Point mutations in a nanobody designed against FlgN

The target is the FlgN protein of Candidatus Photodesmus katoptron.

Target sequence: MLSDLLVYQLKNATQLAALLEKEKLAIANRNSSQIEFLAKEKIALIEQLKETDNHINSYPDISNIIKIKNFSKQIDKIYSIIRECKVLNLINGEVLERVRLSFSRLHSLIQEDNENGSIIYNSVGKKFTINTPGTDIKV

Starting nanobody, numbered sequentially along the chain: QVQLQESGGGLVQPGGSLRLSCAASGDISSIIIMGWYRQSPGKQRELVATIFSNGMALHVYSVKGRFTISRENAKNAWYLQMNSLKPEDTGVYYCHARLYNGARSWGQGTQVTVSS

Here is the predicted structure of the unmutated complex.
């Protein structure tokens, strides 16, 4: 049933929002192990959202069905939550980058004798590595 | 890396049943999502069913009530039970995995032919 898919998608979106609030707190507390754990869970939830969306979009006559009042309301709620998630994910990524750059500057001052790489996340939850001085641009 | 191999396809009469199997090997713990896709002659590959790591299963409308995706953890195997088969179900069925690292893995496909 399409209604069951929409209920499940709403659950998925709500779970992602809750995860992003936990991520925000983990970043504020500089809890590196928790940040890494939540990043893995975030990737899984995002892929789950995408695959559920694929099922919704494969529903016959979906372009006309989504105009029906009850379905339109459910879809609007889901998109509202997803939009909030995109904003919070972007904010979390920017805060984490600022924390990483602050550590990188201090680490660089300490690290005249050695070097390390680091891992951060961008606004879409992609993982990438930032290299310290002595290497080229990171992604 | 994950390798997938399908089996269980064949020729069946309308109204018949088949059970497709997908055996996975390699880094099984990296699998987030398993699914079945099919490709009918002259058409693009289309989604059939999905099972998530939390056990939630979804089926597209055209197969709902007739097909059931399931998982057998002890064998690292996934199944598509296909009942009440129709000629429209004819095609090559592919097992598909999405992994944590963003990679996707496909089986080579198994032919299902439904004809009288």
């Amino acid at each position: 049933m399409l209604s069951d898919l929409l209920v499940y998608q709403l659950k998925n979106a709500t779970q992602l929002a809750a995860l992003l609030e936990k991520e925000k707190l983990a970043i504020a507390n500089r809890n590196s192990s928790q940040i890494e754990f939540l990043a893995k869970e975030k990737i899984a939830l995002i892929e789950q959202l995408k695959e559920t969306d694929n099922h919704i979009n494969s529903y016959p006559d979906i372009s006309n069905i989504i105009k029906i009042k009850n379905f339109s309301k459910q879809i609007d709620k889901i998109y509202s939550i997803i939009r909030e998630c995109k904003v919070l994910n972007l904010i979390n990524g920017e805060v984490l980058e600022r924390v990483r750059l602050s550590f990188s500057r201090l680490h660089s001052l300490i690290q005249e004798d050695n070097e390390n790489g680091s891992i951060i996340y961008n606004s879409v939850g992609k993982k990438f590595t930032i290299n310290t001085p002595g290497t080229d641009i990171k992604v | 890396q994950v390798q997938l191999q399908e089996s269980g396809g064949g020729l069946v009469q309308p109204g018949g049943s088949l059970r497709l199997s997908c055996a996975a090997s390699g880094d099984i713990s990296s699998i987030i999502i398993m699914g079945w896709y099919r490709q009918s002659p002259g058409k693009q590959r289309e989604l059939v069913a999905t099972i998530f790591s939390n056990g939630m299963a979804l089926h597209v409308y055209s197969v709902k009530g007739r097909f059931t995706i399931s998982r057998e953890n002890a064998k690292n195997a996934w199944y598509l039970q296909m009942n009440s088969l129709k000629p429209e179900d004819t095609g090559v069925y592919y097992c598909h995995a999405r992994l944590y690292n963003g990679a996707r893995s496909w089986g080579q496909g198994t032919q299902v032919t439904v004809s009288s």

All structures described here, and all gains, losses and neutral effects, are computed estimates rather than measurements.

The first mutant carries R98Y in the binder's CDR3, where the arginine forms a salt bridge with target E47. With this mutation, the complex is predicted to be far less stable than that of the starting design. The tyrosine still rests against E47, and binder Y37 gains a hydrogen bond to target E51, but neither seems to make up for the lost charge pair. The starting design remains the running best, on which each mutant is built until one improves on it.

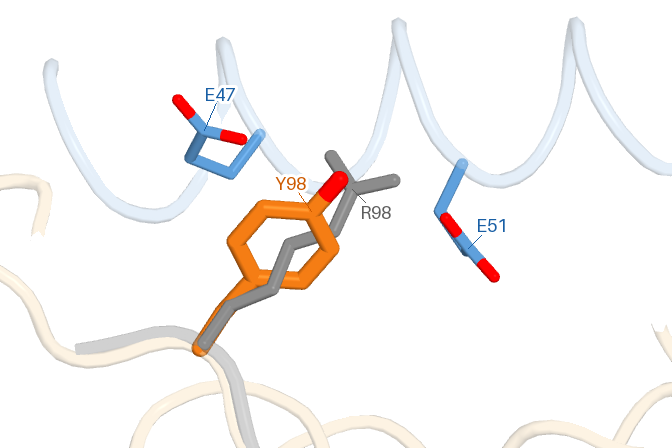
R98Y near target E47 and E51, with the old binder laid onto the new pose, the old side chain gray, the new one orange and target residues blue. Here and below, any dashes link polar atoms that lie close in one sampled model; some don't hold up in repeat predictions, and the text doesn't count them.

I33N puts a polar amide in place of a CDR1 isoleucine that lies against target E47 and E51. The binder is expected to hold the target far less firmly. No reliable pose emerges, but a plausible reading is that this position needs a nonpolar side chain against the carbon stems of the glutamates.

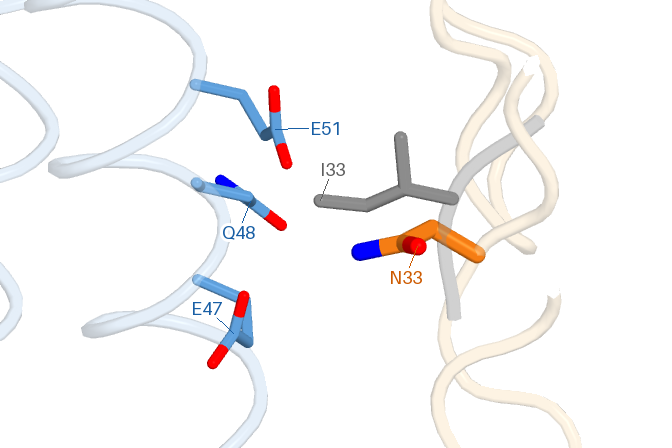
I33N beside target E47, Q48 and E51.

F52W enlarges the CDR2 ring that contacts target Y8, Q48 and E51. In the prediction, it appears to compromise binding severely. The binder cannot be placed with confidence, perhaps because the indole is too broad for the space.

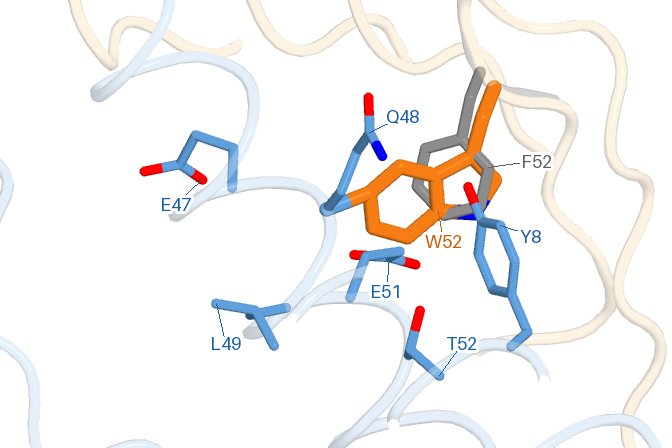
F52W among target residues including Y8, Q48, E51 and T52.

R104K exchanges one basic residue for another at a CDR3 position with no persistent target contact. The mutant is predicted to perform much like the running best. The lysine finds no lasting partner either, which probably explains the indifference, and it is not kept.

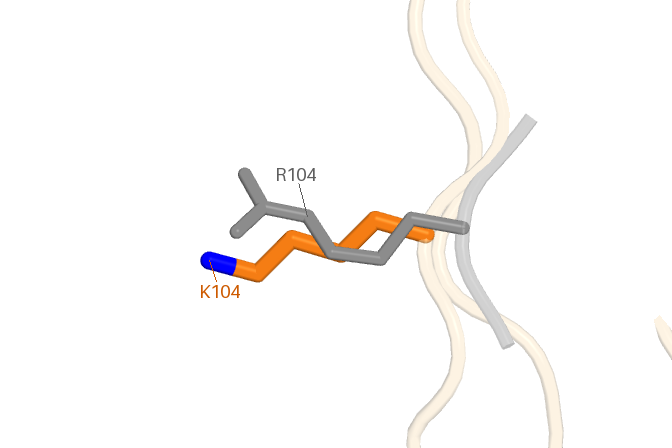
R104K, with no target residue near enough to be drawn.

F52H sets an imidazole where the binder's phenyl ring meets target Y8, Q48 and E51. If the binder acquires it, the complex is expected to be much less stable. There is no trustworthy pose to inspect, though a smaller, more polar ring may simply cover this surface poorly.

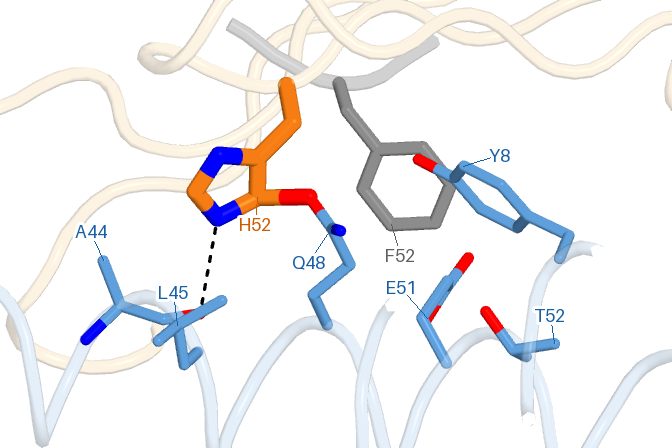
F52H with target residues including Y8, Q48, E51 and T52.

F52Y adds a hydroxyl to that same ring beside target Y8, Q48 and E51. The modelled binder holds the target about as firmly as before. The tyrosine preserves those contacts and hydrogen-bonds to target T52, backbone included, while binder L58 loses touch with T52. The new bonds may only repay that loss and the cost of removing water from the hydroxyl. Taken with tryptophan and histidine, this suggests a site suited to a single six-membered ring. F52 stays.

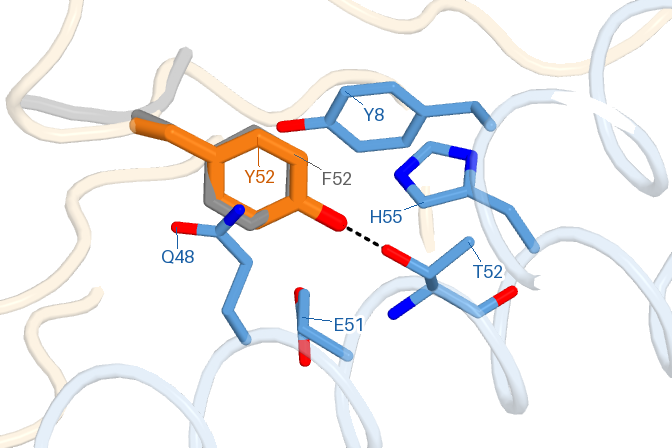
F52Y amid target Y8, Q48, E51, T52 and H55.

T50D replaces a CDR2 threonine that nestles against target E51 and H55 and hydrogen-bonds to both. By computation, it appears to weaken binding greatly. No dependable pose is found, and a likely cause is repulsion between the new carboxylate and E51.

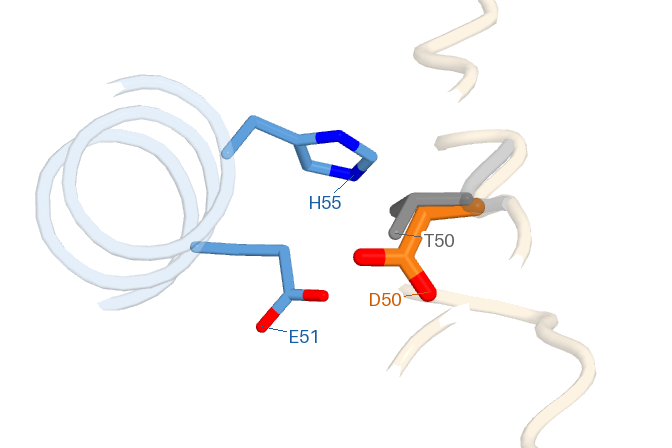
T50D laid onto the earlier design's pose, beside target E51 and H55.

L58M alters a CDR2 leucine that touches target L5, T52 and H55. The binder bearing it is predicted to roughly match the running best. Methionine retains L5 and H55 and trades T52 for target Y8, apparently an even exchange, and the mutation is not carried forward.

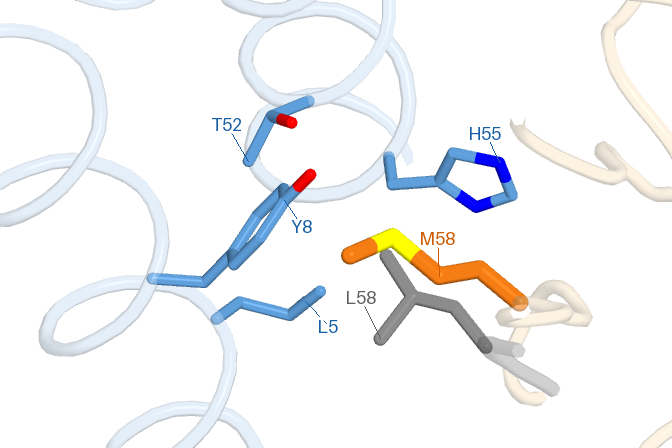
L58M with target L5, Y8, T52 and H55.

I33V shortens the binder side chain lying against target E47 and E51 by one carbon. The computed complex is about as stable as before. Valine only grazes the glutamates, binder I32 loses contact with target A44, and binder T50 loses its hydrogen bond to E51. The contacts do not explain why these losses cost so little, although valine, unlike asparagine, keeps the position nonpolar. The running best is unchanged.

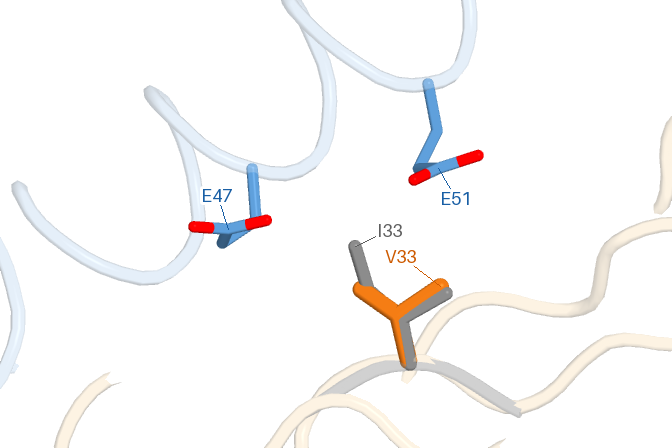
I33V near target E47 and E51, with the old binder laid onto the new pose.

N54V changes a CDR2 asparagine that just brushes target Y8 and Q48. With valine, the binder is predicted to grip the target less firmly. The new residue makes no consistent contact, while binder Y37 gains a hydrogen bond to target E51. So little contact is lost that the asparagine may matter more for the shape of the loop, since it adopts turn conformations that valine resists.

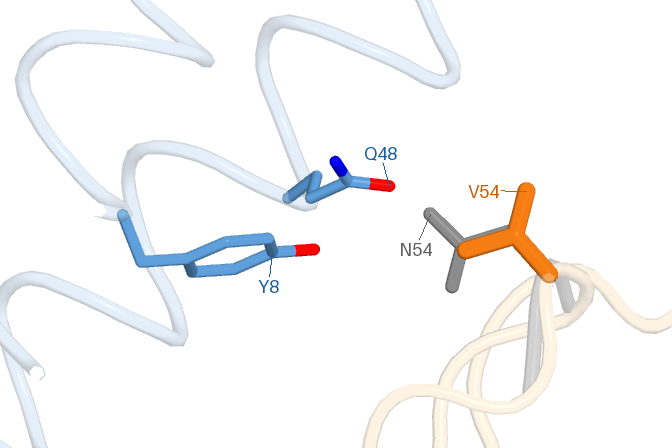
N54V near target Y8 and Q48.

T50E brings a longer acidic side chain to the place where the binder's threonine hydrogen-bonds with target E51 and H55. It appears to impair predicted binding sharply. As with aspartate, no convincing pose results. That acids of both lengths fare badly points to the charge beside E51, although crowding may contribute.

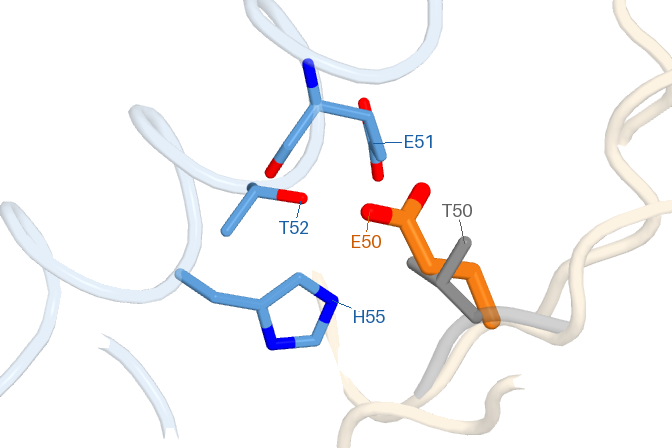
T50E laid onto the earlier design's pose, with target E51, T52 and H55.

N54D converts the binder amide that skims target Y8 and Q48 into a carboxylate. This mutant is predicted to fall far behind the running best, and its pose is uncertain. Since the shape hardly changes, the likely trouble is added negative charge near an acidic surface, or loss of an amide that supports the loop, which valine also lacks.

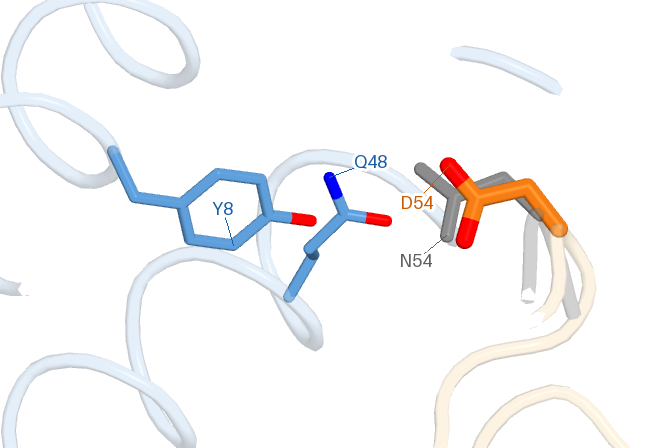
N54D laid onto the earlier design's pose, near target Y8 and Q48.

I33L moves the branch point of the CDR1 side chain that meets target E47 and E51. With this mutation, the complex is expected to be more stable. Leucine touches the same glutamates, so the contacts alone do not account for the gain; its shape may fit them more comfortably. The mutant becomes the running best, and I33L is carried forward.

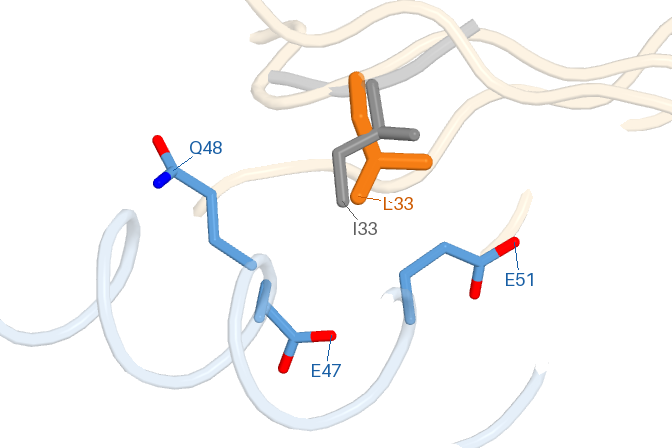
I33L beside target E47, Q48 and E51.

Y100F removes the hydroxyl from a CDR3 tyrosine that now leans on target K40 and I43. The binder is modelled as holding the target less firmly. Phenylalanine keeps both partners and adds target A44, but binder L33 loses contact with target E47. That shift may be responsible, or the hydroxyl may suit the polar surroundings of the lysine.

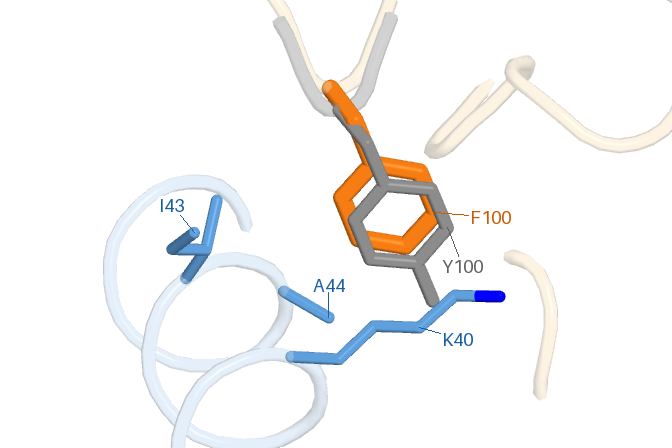
Y100F with target K40, I43 and A44.

Y100L replaces the same tyrosine, next to target K40 and I43, with an aliphatic residue. In the calculation, it appears to reduce binding. Leucine reaches only I43. Both substitutions suggest that the whole phenol, hydroxyl included, is useful here, and Y100 is retained.

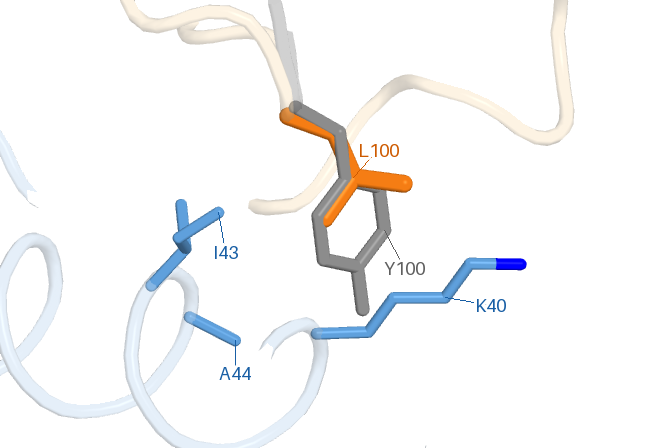
Y100L with target K40, I43 and A44.

L58F introduces a ring where the binder's leucine contacts target L5, T52 and H55. The binder bearing it is predicted to outperform the running best. Phenylalanine gives up T52 but spans target D4, L5, Y8 and H55. Elsewhere, binder I32, L33 and R98 gain contacts with target I43, Q48 and E51, respectively, while L33 parts from target E47 and binder Y100 from I43. Methionine also reaches Y8, without benefit, so the advantage may lie in a broad, rigid ring or in the accompanying resettling of the interface. L58F joins I33L in the running best.

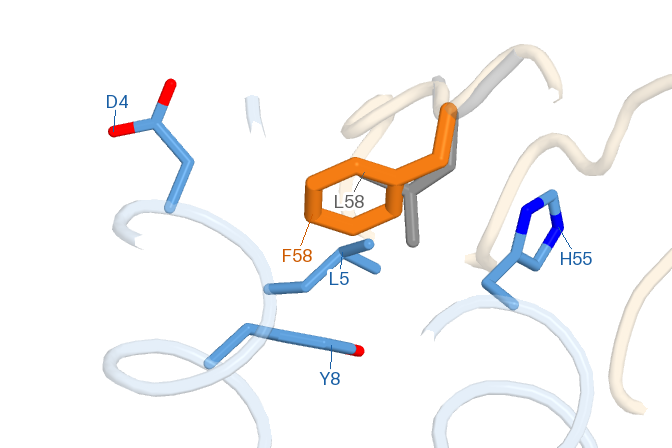
L58F among target D4, L5, Y8 and H55, with the old binder laid onto the new pose.

R98V removes the CDR3 arginine, which at this stage forms salt bridges with both target E47 and E51. The resulting complex is predicted to be less stable. Valine touches E47, and binder R104 takes over both salt bridges, while binder I32 and L33 lose target I43 and Q48, respectively. The substitute arginine seems to compensate only in part. As with tyrosine, the result argues for positive charge at this position, and R98 stays.

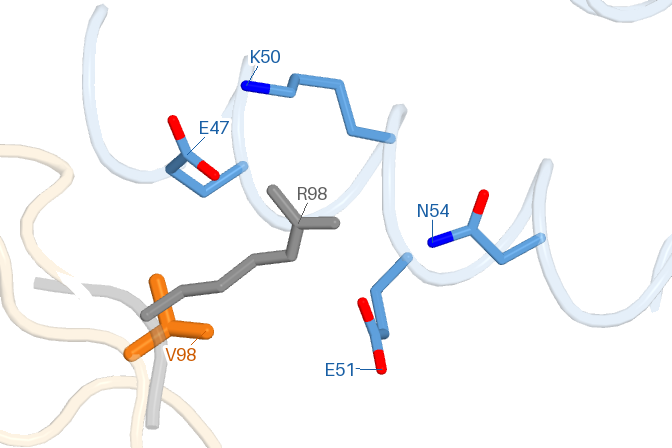
R98V near target E47, K50, E51 and N54, with the old binder laid onto the new pose.

G102S adds a small side chain to a CDR3 glycine in glancing contact with target I43 and E47. The binder is expected to hold the target about as firmly as the running best does. Serine meets the same residues just as lightly, so it probably adds little, and it is not adopted.

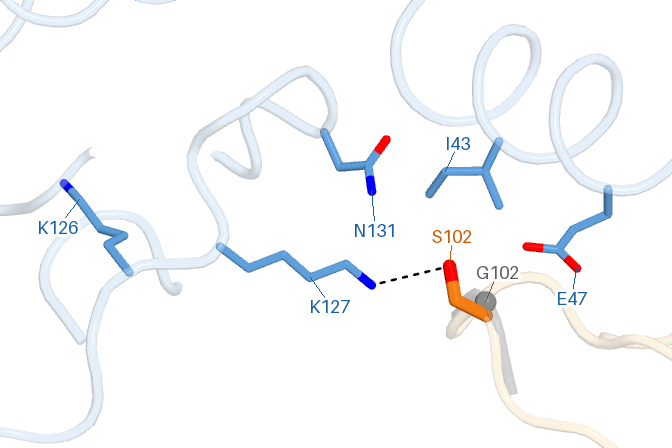
G102S with target I43, E47, K126, K127 and N131.

The best design overall is I33L+L58F. It is predicted to be far better than the starting nanobody, and its interface is modelled with confidence.

Final sequence: QVQLQESGGGLVQPGGSLRLSCAASGDISSIILMGWYRQSPGKQRELVATIFSNGMAFHVYSVKGRFTISRENAKNAWYLQMNSLKPEDTGVYYCHARLYNGARSWGQGTQVTVSS

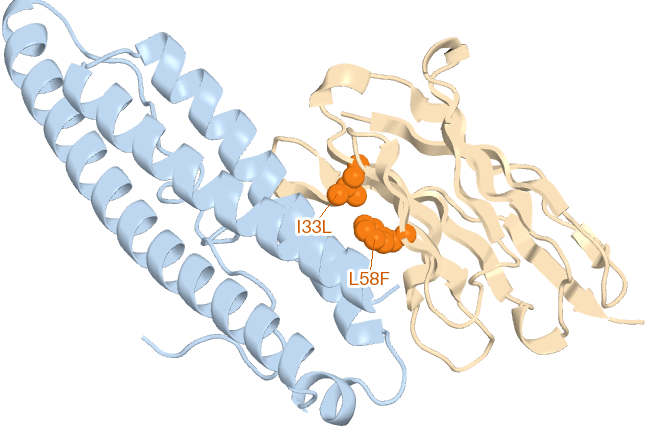
The whole final complex, with the target pale blue, the binder pale orange and the side chains of I33L+L58F as orange spheres.

The predictions favor a binder that complements two neighboring parts of a largely helical target surface. Around the acidic target residues E47 and E51, they favor arginine at binder position 98 for salt bridges, neutral hydrogen-bonding partners at binder T50 and Y37, and nonpolar side chains at 32 and 33, with leucine the best of those tried at 33. Around target L5, Y8 and H55, they favor six-membered aromatic rings: phenylalanine at binder position 58, and phenylalanine or tyrosine at 52. Binder Y100 covers target K40 and A44, while binder L47, M56 and Y61 extend the contact, although these three, like I32 and Y37, are never varied.

On the binder, the predictions disfavor acids at 50 and 54, valine in place of N54, asparagine at 33, tryptophan or histidine at 52, and loss of either the charge of R98 or the phenol of Y100. Conservative changes at the peripheral positions 102 and 104 make little predicted difference. The computed gains come from reshaping nonpolar side chains already at the interface while keeping the charged and hydrogen-bonding residues in place.